# Nanobody designs against a DUF3846 domain-containing protein

Target sequence: MSLVLRVDTDGGTTLMPWPGDQLQRGLLIRAGVGGPADPGIYHRRAVLHVHGNGQAERLPLNLSAWVLASVWRGFELPYGLYGTVMVTGPQSEALDADLVAEVQAVCEAVAEVRAEWQDRPPVGENAARAELLATGRHARDALRAATA

Starting nanobody, numbered sequentially along the chain: QVQLQESGGGLVQAGGSLRLSCTTSGFTSGLNIMSWFRQAPGEEREFVGEIATSDSTTRYADSVKGRFTISRDNAKNTFYLQMNSLKTEDTAVYYCARRLVFRGGPGDTRFHRPWGQGTQVTVSS

Predicted starting complex, target first:
């Protein structure tokens, strides 16, 4: 019932039951990101918890989380997100069910496009980012149309 | 990771019926479209039909309309192809596959991933 998501750097998502104990929630967030966590706020009802030193520690880019943040904020995020990301509600609350569905839809679509790139590489980084952002926007819009 | 497995193929007389199953795992959104294709020897894969996971809306190739029906169980981990009034030209390997609703269209194999391994259907006269 009460759920948050872990978004891995390969695009996989894991639904996680969310305990009522705030100390345990903090421990799970830090364990999920693999270190100190910084909040990224790109939607009024969600927080992306990201490793505080992920770029400096050379964690991989999390393209799915980057697309999600960009789609939620309404335009391209001008910096990368690195490492595993934990997605919760504000103040470490559980994520609302409609947002859980959006995270899953966007991440699944991004992972599918990246799989297609094995056979159809993008022509460059700008084209790759544009395709992923468009895909994320389409996934969110399709989900809202299906559930409206 | 998303996985698909077909089952239920076999030998059947013309005019008979057969039900194929596709067991699914690993996809999470309501934006998946599950499709059946078939392939006779020496031919390209041919679209048979599809079902949207969001509302169970179906679409069929003209060659099978009225004879084949696609459905899902309530648990939504398995979808089916019920084949009635089978003809010898229905003989093929049948595949299930997945696409996202906003990528490509019915029968566009470029946007179907993954594919099952296939199940043989043979219709004898």
């Amino acid at each position: 019932m009460s759920l948050v998501l872990r978004v891995d750097t390969d695009g996989g998502t894991t639904l996680m039951p969310w305990p009522g104990d705030q100390l345990q929630r903090g421990l799970l967030i830090r364990a999920g990101v693999g270190g100190p966590a910084d909040p990224g706020i790109y939607h009024r009802r969600a927080v992306l918890h990201v490793h505080g030193n992920g770029q400096a520690e050379r964690l991989p880019l999390n393209l799915s989380a980057w697309v999600l943040a960009s789609v939620w904020r309404g335009f391209e995020l001008p910096y990368g997100l690195y490492g595993t990301v934990m997605v919760t509600g504000p103040q470490s609350e559980a994520l609302d069910a409609d947002l859980v569905a959006e995270v899953q839809a966007v991440c699944e679509a991004v992972a599918e496009v990246r799989a297609e790139w094995q056979d159809r590489p993008p022509v460059g980084e700008n084209a790759a980012r544009a395709e992923l952002l468009a895909t994320g926007r389409h996934a969110r819009d399709a989900l809202r149309a299906a559930t409206a | 990771q998303v996985q698909l497995q077909e089952s239920g193929g076999g030998l059947v007389q013309a005019g008979g019926s057969l039900r194929l199953s596709c067991t699914t795992s690993g996809f999470t959104s309501g934006l998946n479209i599950m499709s059946w294709f078939r392939q006779a020897p020496g031919e390209e894969r041919e679209f048979v039909g599809e079902i949207a996971t969001s509302d169970s809306t179906t679409r069929y190739a003209d060659s099978v309309k009225g004879r084949f029906t696609i459905s899902r169980d309530n648990a939504k981990n398995t979808f089916y192809l019920q084949m009635n009034s089978l003809k010898t030209e229905d003989t093929a390997v049948y595949y299930c596959a997945r696409r996202l609703v906003f990528r490509g269209g019915p029968g566009d194999t470029r946007f179907h991933r993954p594919w099952g391994q296939g199940t043989q259907v043979t219709v004898s006269s």

However plausible they look, the structures and binding effects reported here were predicted, not measured.

## CDR3 and the helical face, with CDR1 position 28

R113W on the binder: predicted binding was far down against the starting design, which remained the running best. In CDR3, R113 had formed a salt bridge with target E112 and rested against that residue and A115. With tryptophan, the binder could not be placed reliably. Losing a positive charge opposite an acidic helix was the likely cause, though the bulky ring may have contributed.

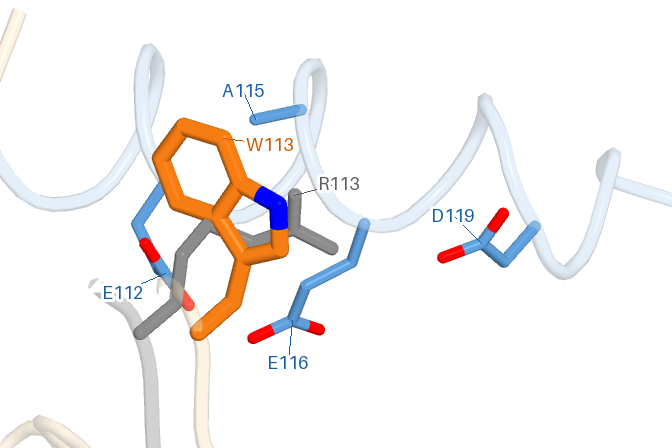
R113W near target E112, A115 and E116, with the old side chain gray, the new one orange and target residues blue. These views use one predicted model apiece and draw its polar contacts as dashes; the description keeps to bonds found in a majority of the models.

Once T28I+V101E+R113Y was in the sequence, predicted affinity was much lower. The backbone of binder T28 had hydrogen-bonded to target E108, and V101 had grazed target A142. The variant gave no dependable complex. It again lacked the R113 charge and added an acid near an acidic surface, but those effects could not be separated.

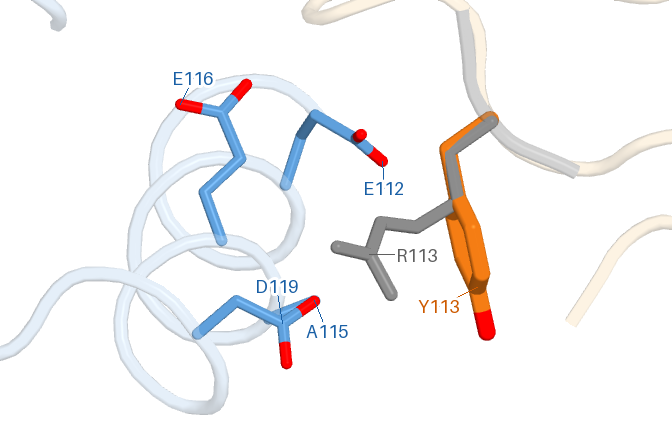
R113Y near target E112, A115 and E116, with the variant laid onto the earlier design's pose.

The T28S+V101S+F102Y substitutions severely compromised modelled affinity and left the binding geometry uncertain. Binder F102 had nestled among target A109, T135, H138 and A139. Tyrosine's hydroxyl may have been costly to bury there, although either serine could have shared the blame.

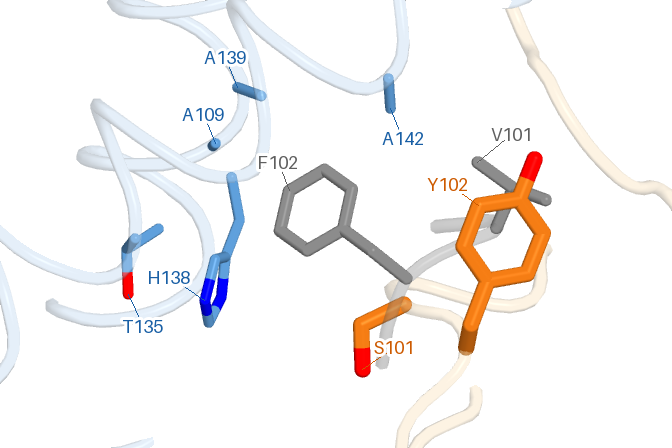
F102Y and V101S near target A109, T135, H138, A139 and A142, with the variant laid onto the earlier design's pose.

## CDR1 and the interface rim

Variant T28Q had increased predicted affinity and became the running best. The backbone hydrogen bond from position 28 to target E108 gave way to a glancing contact. Meanwhile, binder F27 settled against target Q104 and E108, and binder R113 against target E116. Glutamine itself did little directly, so the benefit may have come from how the surrounding loop sat.

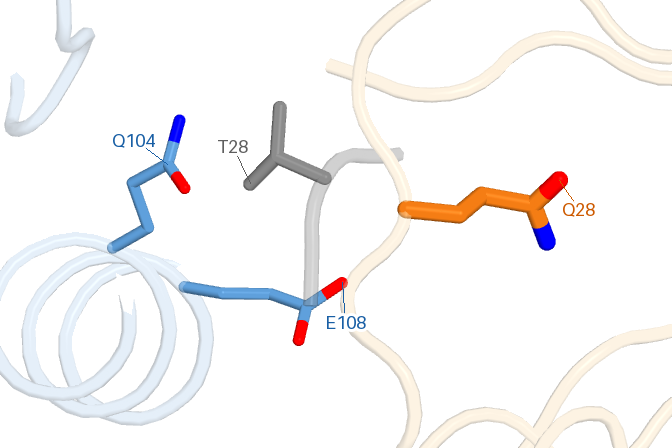
T28Q beside target Q104 and E108.

G30V on the binder: computed binding was up against the running best, and the substitution was kept alongside T28Q. Glycine had made no lasting contact, whereas valine brushed target L143. Binder Q28 gained a hydrogen bond to target T13 and a backbone one to E108, and binder L31 reached target A105. Binder F27 lost its two contacts, and R98 lost a salt bridge to target E108. Replacing a flexible glycine may have steadied CDR1 enough to outweigh these losses.

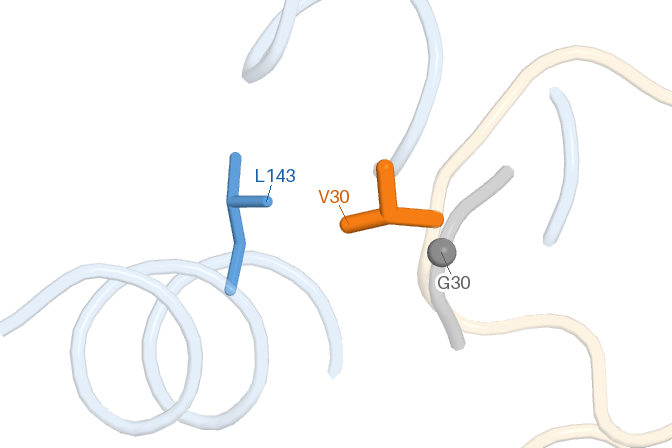
G30V beside target L143.

Once Q28N was in the sequence, expected affinity was lower, so glutamine stayed. Asparagine still lay against target Q104 and kept the backbone bond to E108, but the hydrogen bonds to T13 and Q104 disappeared, probably because its side chain is one carbon shorter. Elsewhere, binder F102 left target A142, while binder R103 gained contact with target V113 and a salt bridge to E131.

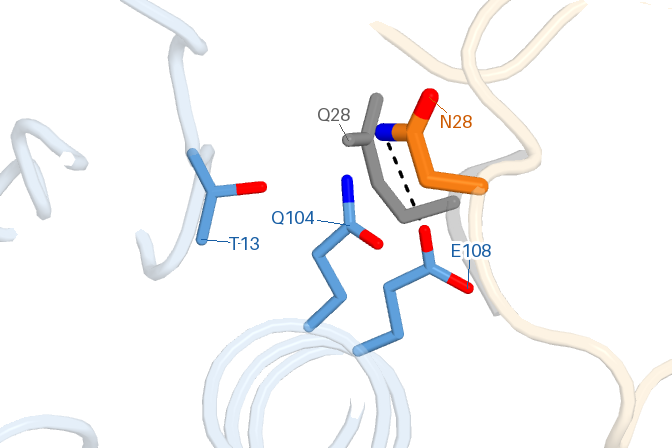
Q28N with target T13, Q104 and E108.

The Q28L+L31I+F111Y substitutions boosted predicted affinity, and this design, which retained G30V, became the running best. L28 gave up glutamine's hydrogen bonds and only skimmed target E108. I31 covered the same nonpolar target patch as leucine had: A105, A139, A142 and L143. In CDR3, F111 had hardly reached target E116, whereas Y111 lay against both E116 and R120, a charged rim that plausibly suited the more polar ring.

Other contacts shifted too. Binder F27 regained target Q104, and binder R98 bridged to target E108 and leaned on E112. Binder F102 lost target A109 and A142, and binder R113 no longer pressed against target E112, though their salt bridge held. No single substitution could be credited with the gain.

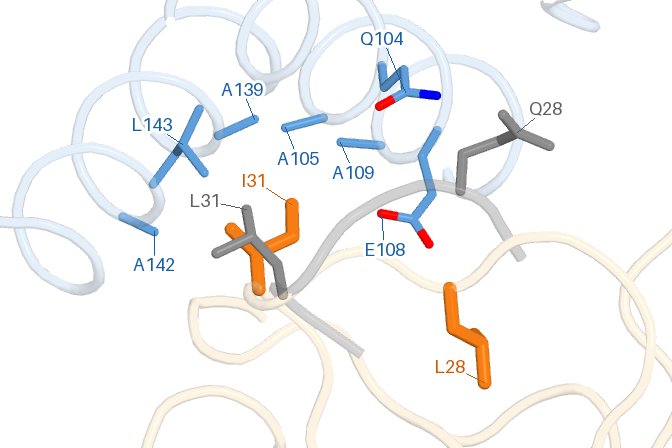
L31I and Q28L with target Q104, A105, E108, A139, A142 and L143.

## CDR2 position 56

Variant S56G roughly matched the running best in predicted affinity and was not carried forward. Neither serine nor glycine made persistent contact with the target, which was consistent with a position outside the interface.

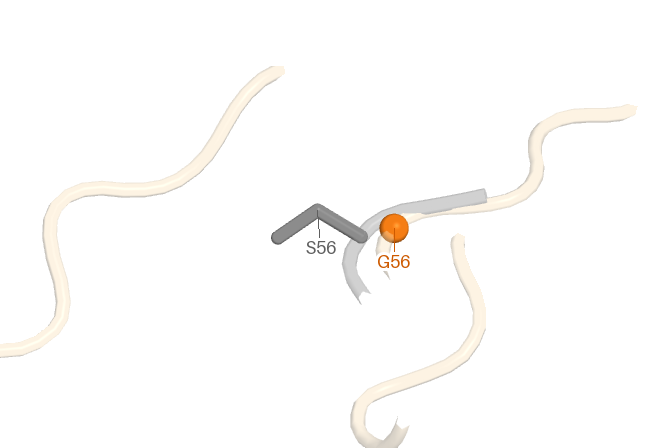
S56G, with no target residue close enough to be drawn.

## CDR1 and CDR3 across the target helices

I31N on the binder: modelled binding was sharply down against the running best. Of isoleucine's target partners, asparagine kept only A105, losing A139, A142 and L143. The whole binder shifted: S29 and N32 lost hydrogen bonds to target E108, and F27 left target Q104. New contacts from binder L100 and F102 did not compensate. Because the two side chains are similar in size, the likely problem was a polar amide facing a hydrophobic patch.

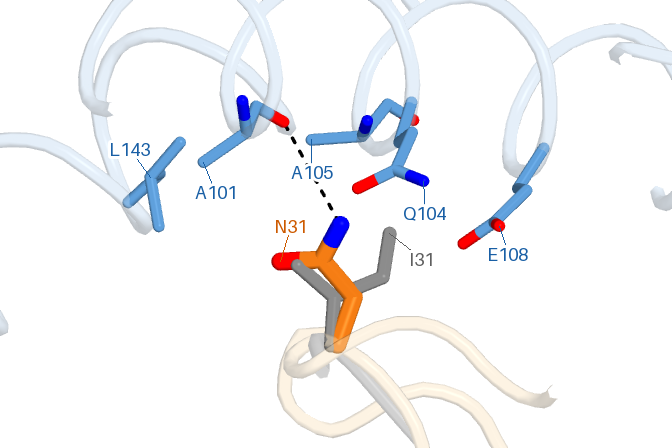
I31N near target Q104, A105, E108 and L143, with the old binder laid onto the new pose.

Once L28I+R103F+R110Q was in the sequence, computed affinity was far lower, and no trustworthy placement emerged. Binder R103 had formed salt bridges with target E116 and E131 and touched V113, despite the like charge of target R120 nearby. Binder L28 and R110 had made only marginal contacts, with target E108 and R120 respectively. That made R103F the leading suspect, although it was not tested alone.

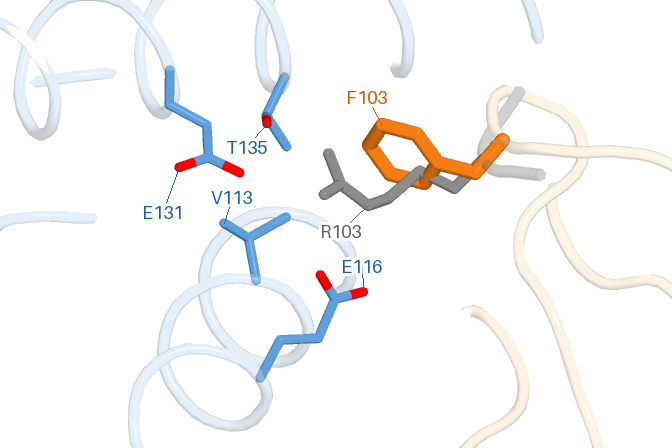
R103F near target V113, E116 and E131, with the variant laid onto the earlier design's pose.

The N32K substitution greatly compromised predicted affinity. Binder N32 had hydrogen-bonded to target E108, and the lysine variant had no well-defined binding mode. A positive charge might have seemed a natural partner for glutamate, but this site probably needed the short reach and bonding geometry of asparagine.

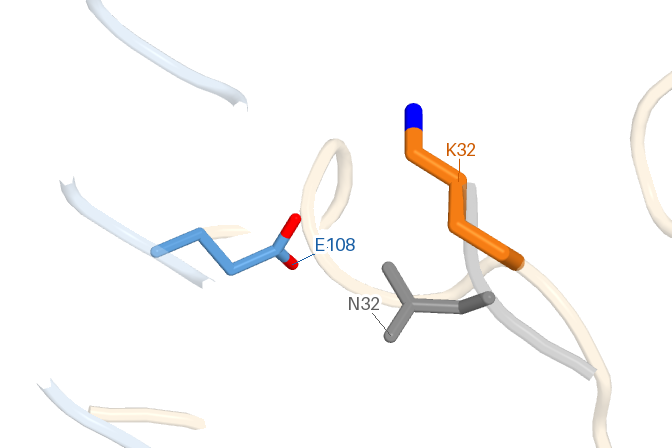
N32K beside target E108, with the variant laid onto the earlier design's pose.

Variant F27S+L28R+R103F had steeply decreased expected affinity relative to the running best. It removed the binder ring that had rested on target Q104, put a charge at the lightly engaged position 28, and again took away the arginine that paired with target E116 and E131. The resulting complex was too uncertain to read. A second poor design containing R103F added to the suspicion without proving it.

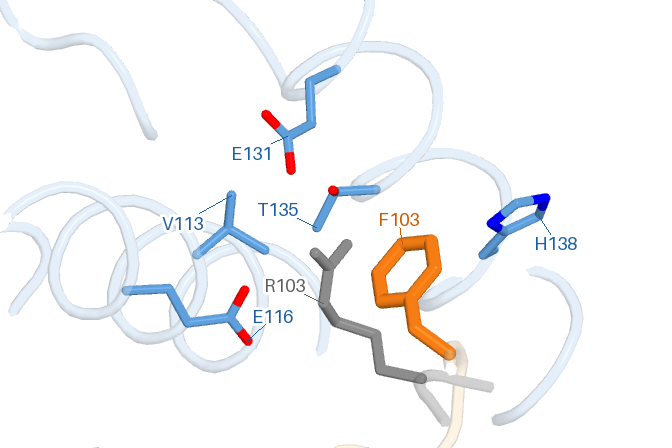
R103F near target V113, E116, E131 and H138, with the variant laid onto the earlier design's pose.

L100H on the binder: predicted binding was far down against the running best. Leucine had sat against target A109. Histidine kept that contact, added E108 and E112, and hydrogen-bonded to E108, while binder R113 also closed onto target E112. However, binder I31, R98 and F102 lost their packing against target A139, E112 and T135, respectively. The polar ring apparently made its own contacts at the expense of its neighbours' fit.

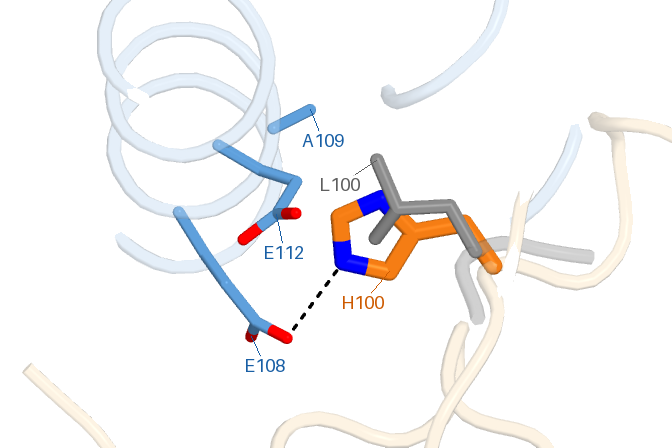
L100H with target E108, A109 and E112.

Once F102M was in the sequence, modelled affinity was much lower. Methionine retained target H138 and A139 but exchanged T135 for A109, and binder R98 lost its salt bridge to target E108. A flexible chain probably filled this space between the helices less well than phenylalanine's flat, rigid ring.

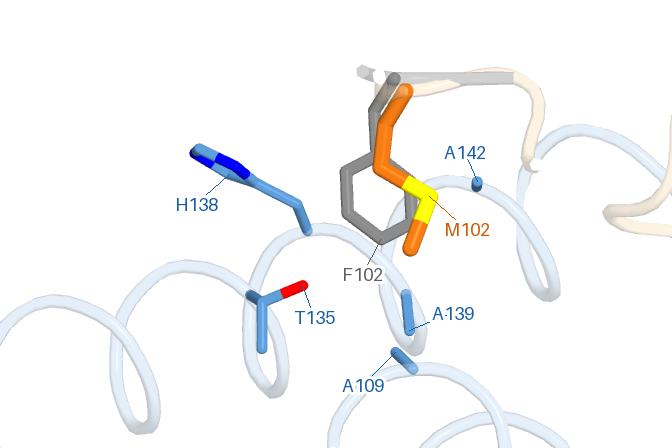
F102M among target A109, T135, H138 and A139.

## CDR2 beside target A146

The S54R substitution heavily compromised predicted affinity. Arginine touched target A146, as serine had, but binder I31 lost target A139 and L143, and binder R98 no longer leaned on target E112. Accommodating a long side chain at this edge may have eased the binder away from the nonpolar patch.

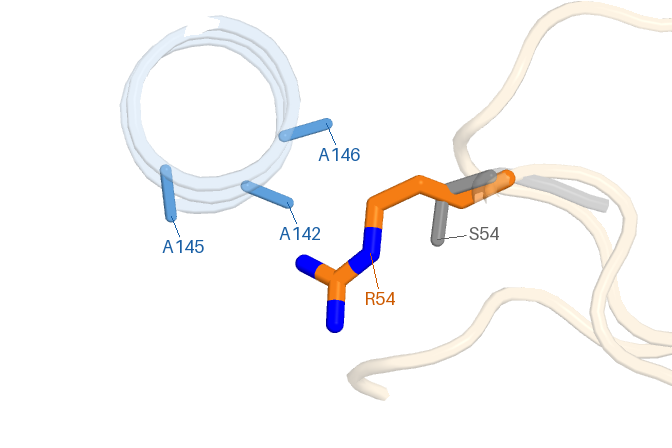
S54R beside target A142, A145 and A146.

Variant S54G had decreased computed affinity relative to the running best, though less so than S54R. Glycine made no stable contact with target A146. Binder V30 settled against target L143, but binder R98 again lost its packing against target E112. Together, the two designs suggested that position 54 needed a side chain, but a small one.

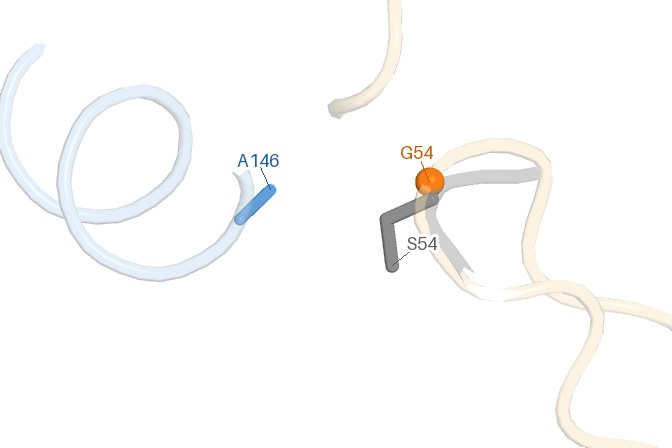
S54G beside target A146.

## The nonpolar patch and target E108

I31H+N32I+F102W on the binder: predicted binding was far down against the running best, with no credible docked arrangement. The substitutions put a polar ring where I31 had met the nonpolar patch, removed the amide that had bonded to target E108, and enlarged the ring that had fitted against target T135, H138 and A139. Any of them could have been responsible.

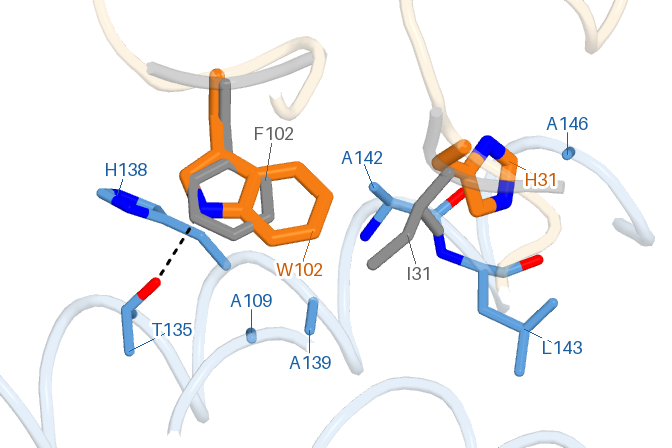
F102W and I31H with target T135, H138, A139, A142 and L143.

Once L28H+I31H+R98Y was in the sequence, expected affinity was much lower, and the binder's position was again unresolved. L28 had contributed little direct contact, but I31 had covered the nonpolar patch, and R98 had formed salt bridges with target E108 and E112 that tyrosine could not make. Lost hydrophobic contact and lost charge pairing were both plausible causes, and neither was isolated.

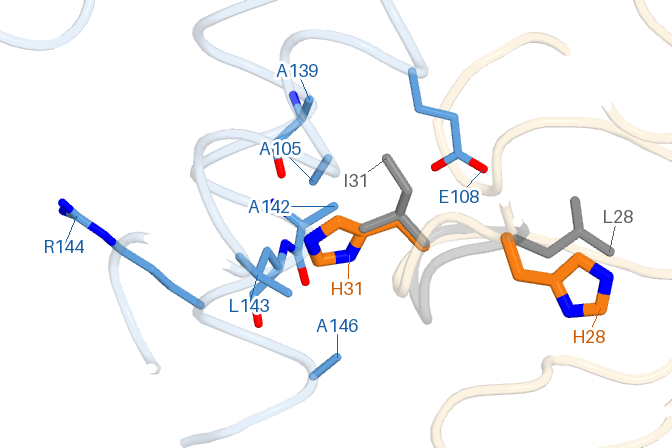
I31H and L28H near target A105, E108, A139, A142 and L143, with the variant laid onto the earlier design's pose.

## The whole interface

The best design overall differed from the start by T28L+G30V+L31I+F111Y. It was predicted to bind far better than the start, and its interface was modelled with confidence.

Final sequence: QVQLQESGGGLVQAGGSLRLSCTTSGFLSVINIMSWFRQAPGEEREFVGEIATSDSTTRYADSVKGRFTISRDNAKNTFYLQMNSLKTEDTAVYYCARRLVFRGGPGDTRYHRPWGQGTQVTVSS

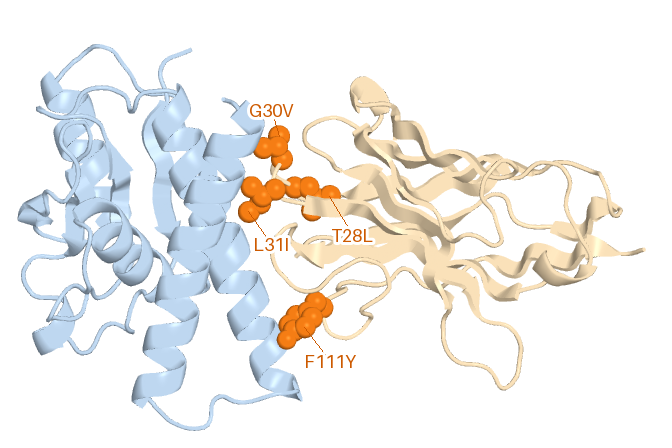
The final complex, with the target pale blue, the binder pale orange and side chains that differ from the start shown as orange spheres.

The predictions favored a binder that combined snug hydrophobic contacts with positive charges facing the target's glutamates. On the hydrophobic side, they favored an aliphatic residue at binder position 31 against target A105, A139, A142 and L143, leucine at position 100 against target A109, and phenylalanine at position 102 against target T135, H138 and A139. Binder R98, R103 and R113 supplied the charges for target E108, E112, E116 and E131, although only R113 was tested alone. The short polar side chains of binder S29 and N32 hydrogen-bonded to target E108.

At the binder's edges, the predictions favored valine over glycine at position 30 and serine at 54. Position 28 accommodated glutamine or leucine, the latter supported, like I31 and Y111, only as part of a combined change. They disfavored polar residues at 31 or 100, a flexible replacement for F102, long basic side chains at 32 or 54, glycine at 54, and designs that exchanged a salt-bridging arginine for an aromatic ring.